Substitutions in a minibinder against a Flavobacterium PepSY-like protein

The target was a PepSY-like domain-containing protein from an unclassified Flavobacterium.

Target sequence: MKKTFFLTFVMMFIGLSVSAQDIALTKEQLPKGIQTFISKNFSDKVFRSAKLDKELLNQKYEVKFEDGTEVDFDKNSRMIQAECKTGLPSSIVSKEIQDYVTKNYGINYIVEWELKTGNRQEIKLDNKIEMIFNDKGQFLRLD

Starting binder sequence: MTEAEEEQIRREARRLLREGGVVAANLYQREMIEEFGAENMKPIWRIVHDEIMAHNAAEAAAQ

The two are predicted to dock like this:
Amino acid sequence: MKKTFFLTFVMMFIGLSVSAQDIALTKEQLPKGIQTFISKNFSDKVFRSAKLDKELLNQKYEVKFEDGTEVDFDKNSRMIQAECKTGLPSSIVSKEIQDYVTKNYGINYIVEWELKTGNRQEIKLDNKIEMIFNDKGQFLRLD
Amino acid sequence: MTEAEEEQIRREARRLLREGGVVAANLYQREMIEEFGAENMKPIWRIVHDEIMAHNAAEAAAQ
Repeated sequence: MKKTFFLTFVMMFIGLSVSAQDIALTKEQLPKGIQTFISKNFSDKVFRSAKLDKELLNQKYEVKFEDGTEVDFDKNSRMIQAECKTGLPSSIVSKEIQDYVTKNYGINYIVEWELKTGNRQEIKLDNKIEMIFNDKGQFLRLD
Repeated sequence: MTEAEEEQIRREARRLLREGGVVAANLYQREMIEEFGAENMKPIWRIVHDEIMAHNAAEAAAQ
């Protein structure tokens, strides 16, 4: 085998590794902060799969449960997004946001949460209404 | 949406809030979203949301 062919193969492999977007993980391969978070807040859910999603500028961990619940974390084990069709646990959404929803949408429950720029928080209710809150959990607007 | 349509929605939201409180307004929002779809109902949601906020503020002031 010529030296040039071998280098081309290695460069192809390195290129594929850099462009790889998803790395499957077991629960035990997740950062310990994420393992602790899901055992505390999603203890009623059955773990299905996890992955490390390597996007161009940032990395995130995605955790999926058997019921379709999904929770995403940044590289520092901070929750950045969560979805649960039957309602997110109250332990992961601030009391201020929960109180606002209970007061104004008492028949509804939160099915999505997402961290936005400037630490703003977006929620989606089961009725599809979307609301934006600031970093302190104070209501800003409907979206 | 016309001003007349907007005013009719405000009147219906106020009636629901007066007669059945926030729960009645939430059930109305649910029914409209189920029938017409969430994207089509966004302007109506804002109107009903504003009436819920006004209702709750008025109740707090009365205590």

Nothing here was measured; every structure and outcome is a computed prediction.

1. In this binder, W45F/H49E/M53V was predicted to reduce binding sharply. The candidate could not be placed reliably on the target. Originally, in helix 3, W45 had rested against target K128 and I129, while H49 had hydrogen-bonded to target Y100 and Y105. A carboxylate may suit those aromatic surroundings poorly, but no single substitution could be blamed.

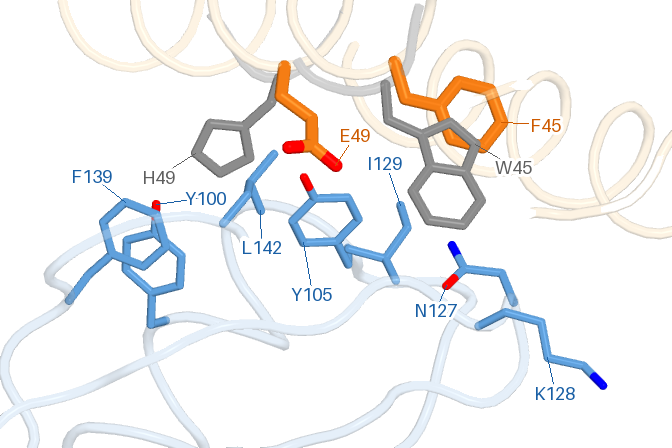
H49E and W45F overlaid on the earlier pose near target Y100, Y105, K128 and I129, with old side chains gray, new ones orange and target residues blue. Only one of the repeated predictions is pictured each time, with dashes for its possible hydrogen bonds; the text goes by what most predictions agree on, which may be fewer bonds.

2. N26Q/M41L/M53L was predicted to be very detrimental relative to the starting design. No dependable binding mode emerged. Both methionines had been peripheral, whereas N26 in helix 2 had hydrogen-bonded to the target backbone at N104 and G106. Glutamine's extra methylene may have pushed the amide out of register, though that change was not isolated.

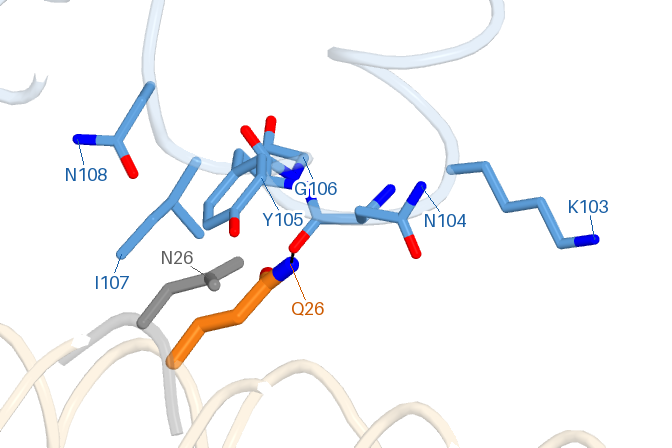
N26Q beside target N104, Y105, G106 and I107.

3. All told, the V22R candidate was expected to bind more weakly. In helix 2, valine's packing against target N104 gave way to an arginine hydrogen bond with the backbone of target K103, and binder N56 lost its contact with K103. The new bond apparently did not repay the lost packing.

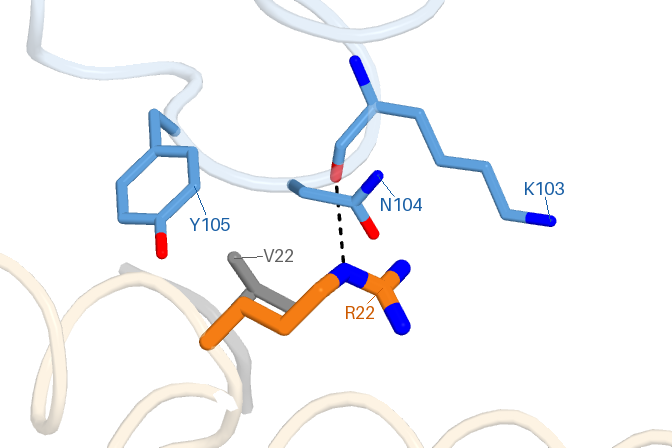
V22R with target K103, N104 and Y105.

4. In this binder, N56H boosted predicted binding. Like asparagine, this helix 3 histidine lay against target K103 and hydrogen-bonded to target N104. Elsewhere, binder M53 settled against N104, while binder R46 loosened from target L142. The ring may have fitted better while preserving the polar interaction. This became the best design so far.

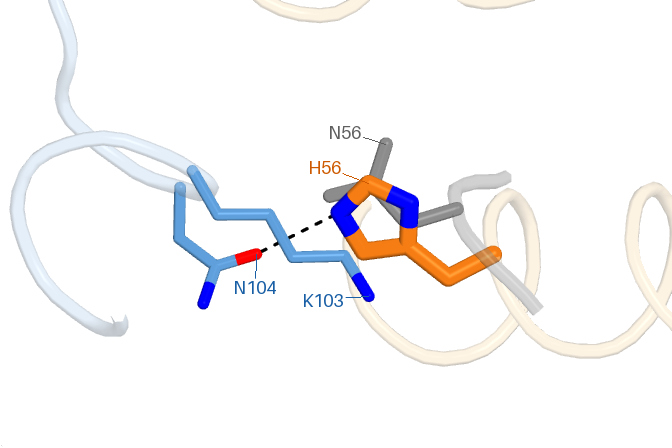
N56H with target K103 and N104.

5. Relative to the best design so far, I52Y was modelled as highly detrimental to binding. I52 in helix 3 had sat against target N104, and with tyrosine there was no credible docked arrangement. The larger ring probably lacked room.

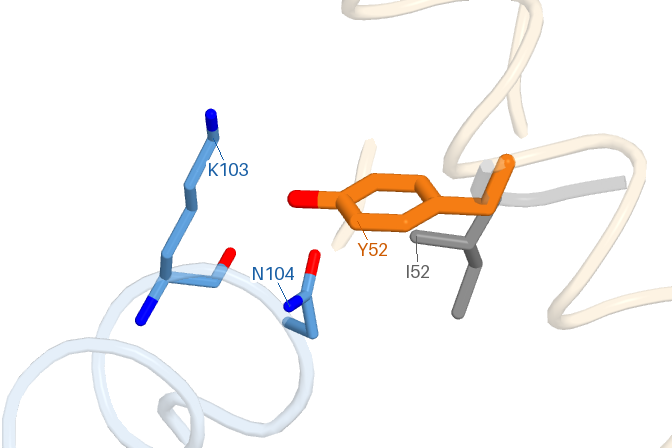
I52Y overlaid on the earlier pose near target K103 and N104.

6. Overall, the Q29L/W45E/M53E candidate was predicted to bind far more weakly. Its placement was uncertain. Binder Q29 had only brushed the target, but W45 had covered target K128 and I129, and M53 had met target N104. Putting charges at these two packing positions plausibly carried a desolvation cost, even with a lysine nearby.

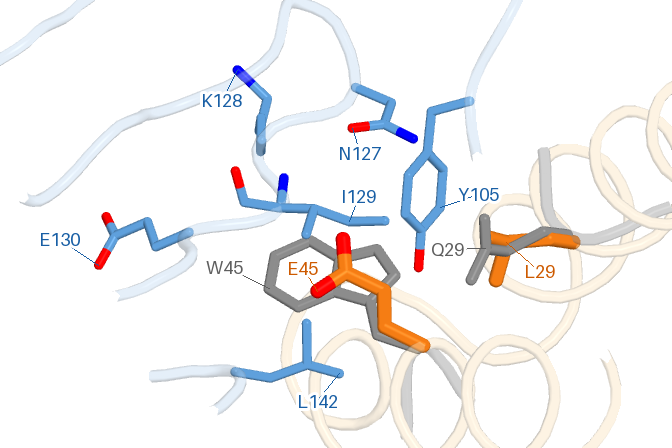
W45E and Q29L overlaid on the earlier pose near target Y105, N127, K128 and I129.

7. V22N/N26M/M41E greatly reduced this binder's computed binding. No trustworthy complex was obtained. Methionine could not supply the amide that N26 had offered the target backbone, and position 22 lost its hydrophobic side chain beside target N104. Either could have mattered, as could the new charge at 41, where methionine had grazed target K128.

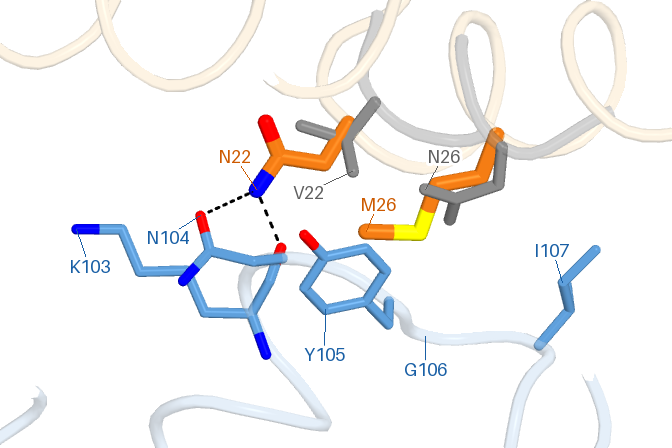
N26M and V22N alongside target K103 through I107.

8. L27V was predicted to be roughly neutral for binding. Leucine in helix 2 had leaned on target I107, which the shorter valine scarcely reached, suggesting that this contact contributed little. The substitution was not carried forward.

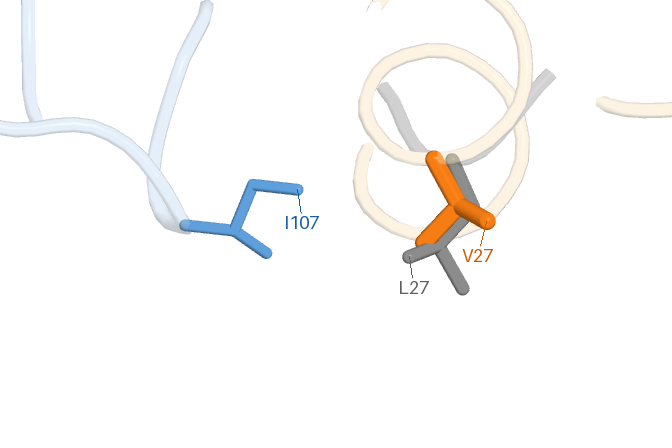
L27V next to target I107.

9. All told, the W45F candidate was expected to bind more strongly. Phenylalanine kept the contact with target I129 and gave up the one with K128. The contacts alone did not explain the gain, though a smaller ring may have seated more comfortably. The result also suggested that the other substitutions drove the loss in candidate 1. The best design so far now carried W45F/N56H.

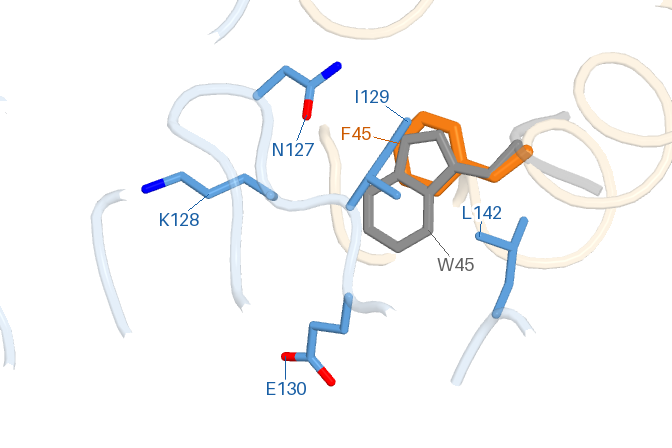
W45F among target N127, K128, I129 and L142.

10. In this binder, N26L reduced predicted binding severely. Leucine still touched target Y105 and I107, but the hydrogen bonds to the backbone of N104 and G106 disappeared. Binder V23, M41 and F45 gained packing, while I33 and A38 lost theirs. Since leucine and asparagine are similar in size, the missing amide was the likeliest cause.

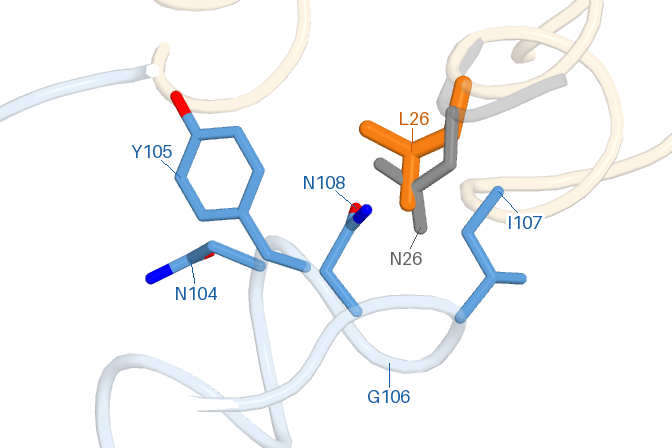
N26L alongside target N104 through N108.

11. A38L/R46K/H56F was computed to be very detrimental compared with the best design so far. The candidate had no well-defined position on the target. Phenylalanine could not reproduce the H56 hydrogen bond to target N104, and leucine may have crowded target K128, where the binder's loop residue A38 had sat. Binder R46 had made only marginal contact. The effects could not be separated.

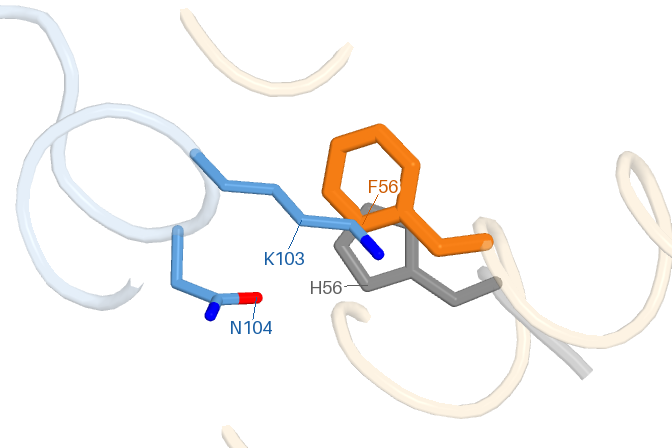
H56F with target K103 and N104.

12. Taken together, I33N/F45M/R46V gave a candidate predicted to bind more weakly. In helix 2, N33 retained little of isoleucine's contact with target N127. M45 still met target I129, V46 packed against target L142, and binder K42 gained a hydrogen bond to the backbone of target D143. Losing the isoleucine, the aromatic ring or both may have outweighed those additions.

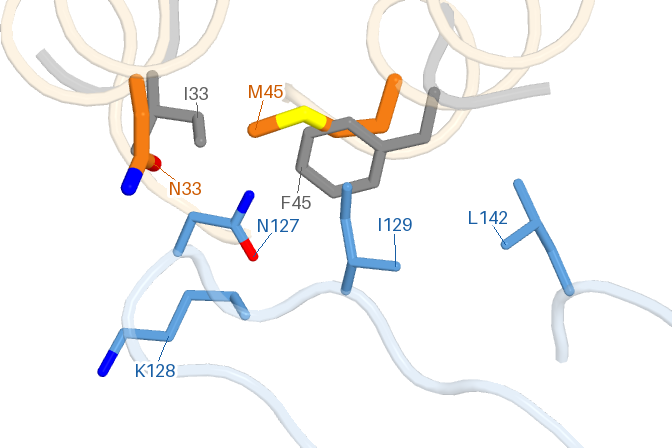
F45M and I33N near target N127, K128, I129 and L142.

13. In this binder, V23T/A25G/E35R was predicted to boost binding. All three lay in helix 2. Position 23 only skimmed target I107 before and after, and 25 and 35 made no consistent contact, so their own contacts offered no explanation. However, binder F45 gained packing against target K128, and I52 against target Y105, perhaps through a small shift of the helices. All three were carried forward, with none individually credited.

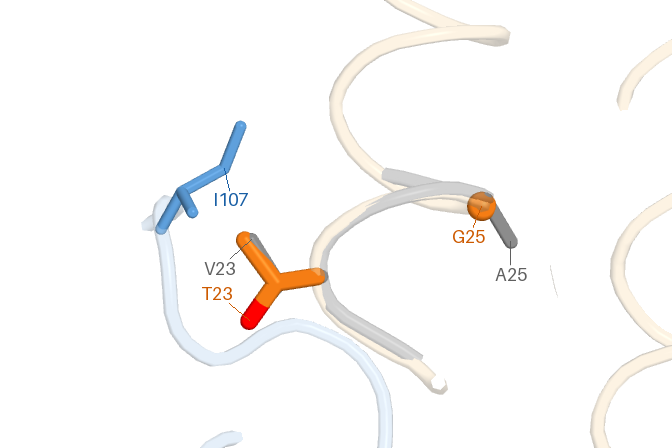
V23T and A25G with target I107.

14. Against the best design so far, H49K was predicted to be strongly detrimental. No reliable bound structure resulted. Histidine had hydrogen-bonded to target Y100 while nestling among target Y105, F139 and L142. A flexible, charged lysine was presumably a poor replacement for a flat, polar ring in that largely hydrophobic site.

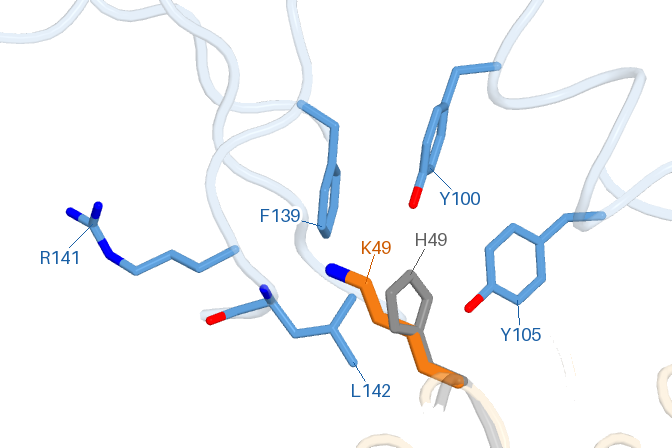
H49K overlaid on the earlier pose near target Y100, Y105, F139 and L142.

15. Overall, the F45L candidate bound far more weakly in the model. Leucine reached target I129 but not K128. Although binder M41 picked up K128, I33 and A38 lost their packing and H49 lost its hydrogen bond to target Y100. These scattered losses suggested that the aromatic ring helped to seat the wider interface.

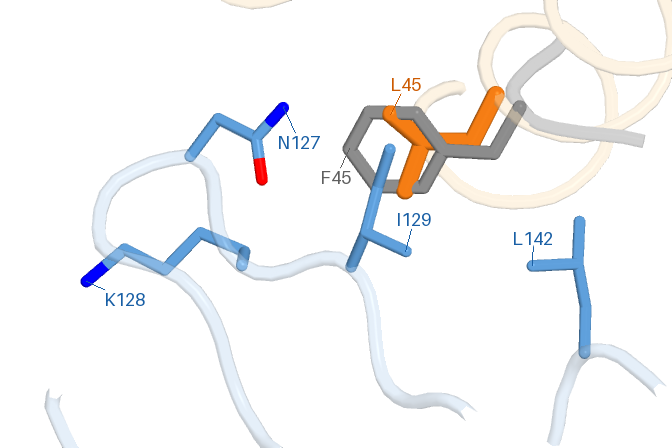
F45L among target N127, K128, I129 and L142.

16. N26Y/H49L/I52L was predicted to reduce binding drastically in this binder. The complex could not be modelled with confidence. The substitutions removed both the amide that engaged the target backbone and the imidazole that engaged target Y100, and reshaped the side chain against target N104 and Y105. Earlier single substitutions made all three positions plausible contributors.

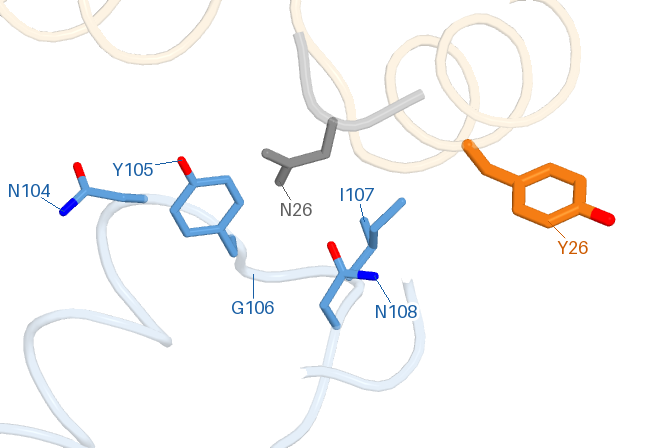
N26Y overlaid on the earlier pose alongside target N104 through N108.

The best design overall was candidate 13, carrying V23T/A25G/E35R/W45F/N56H. It was predicted to bind far better than the start, with a confidently modelled interface.

Final binder sequence: MTEAEEEQIRREARRLLREGGVTAGNLYQREMIERFGAENMKPIFRIVHDEIMAHHAAEAAAQ

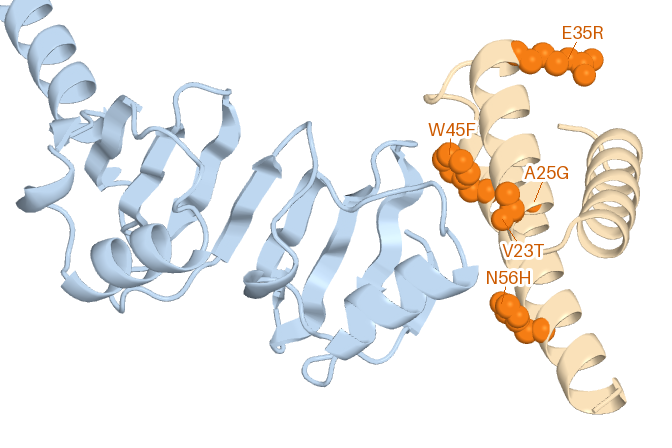
The whole final complex, with the target pale blue, the binder pale orange and side chains that differ from the start as orange spheres.

For this target, the predictions favored an interface built around binder positions 26, 45 and 49. At 26, they favored asparagine, whose short amide bonded to the target backbone at N104 and G106. At 49, they favored histidine, combining a hydrogen bond to target Y100 with packing against Y105, F139 and L142. At 45, over target K128 and I129, phenylalanine did better than tryptophan and much better than leucine.

Around target K103 and N104, the preferred binder residues were histidine at 56, valine at 22 and isoleucine at 52. Binder I33, A38 and M53 added packing but were never changed alone, while position 27 tolerated valine. The predictions argued against removing the amide at 26, shrinking 45 to leucine, placing a bulky ring at 52, or putting long, charged side chains at 22 or 49.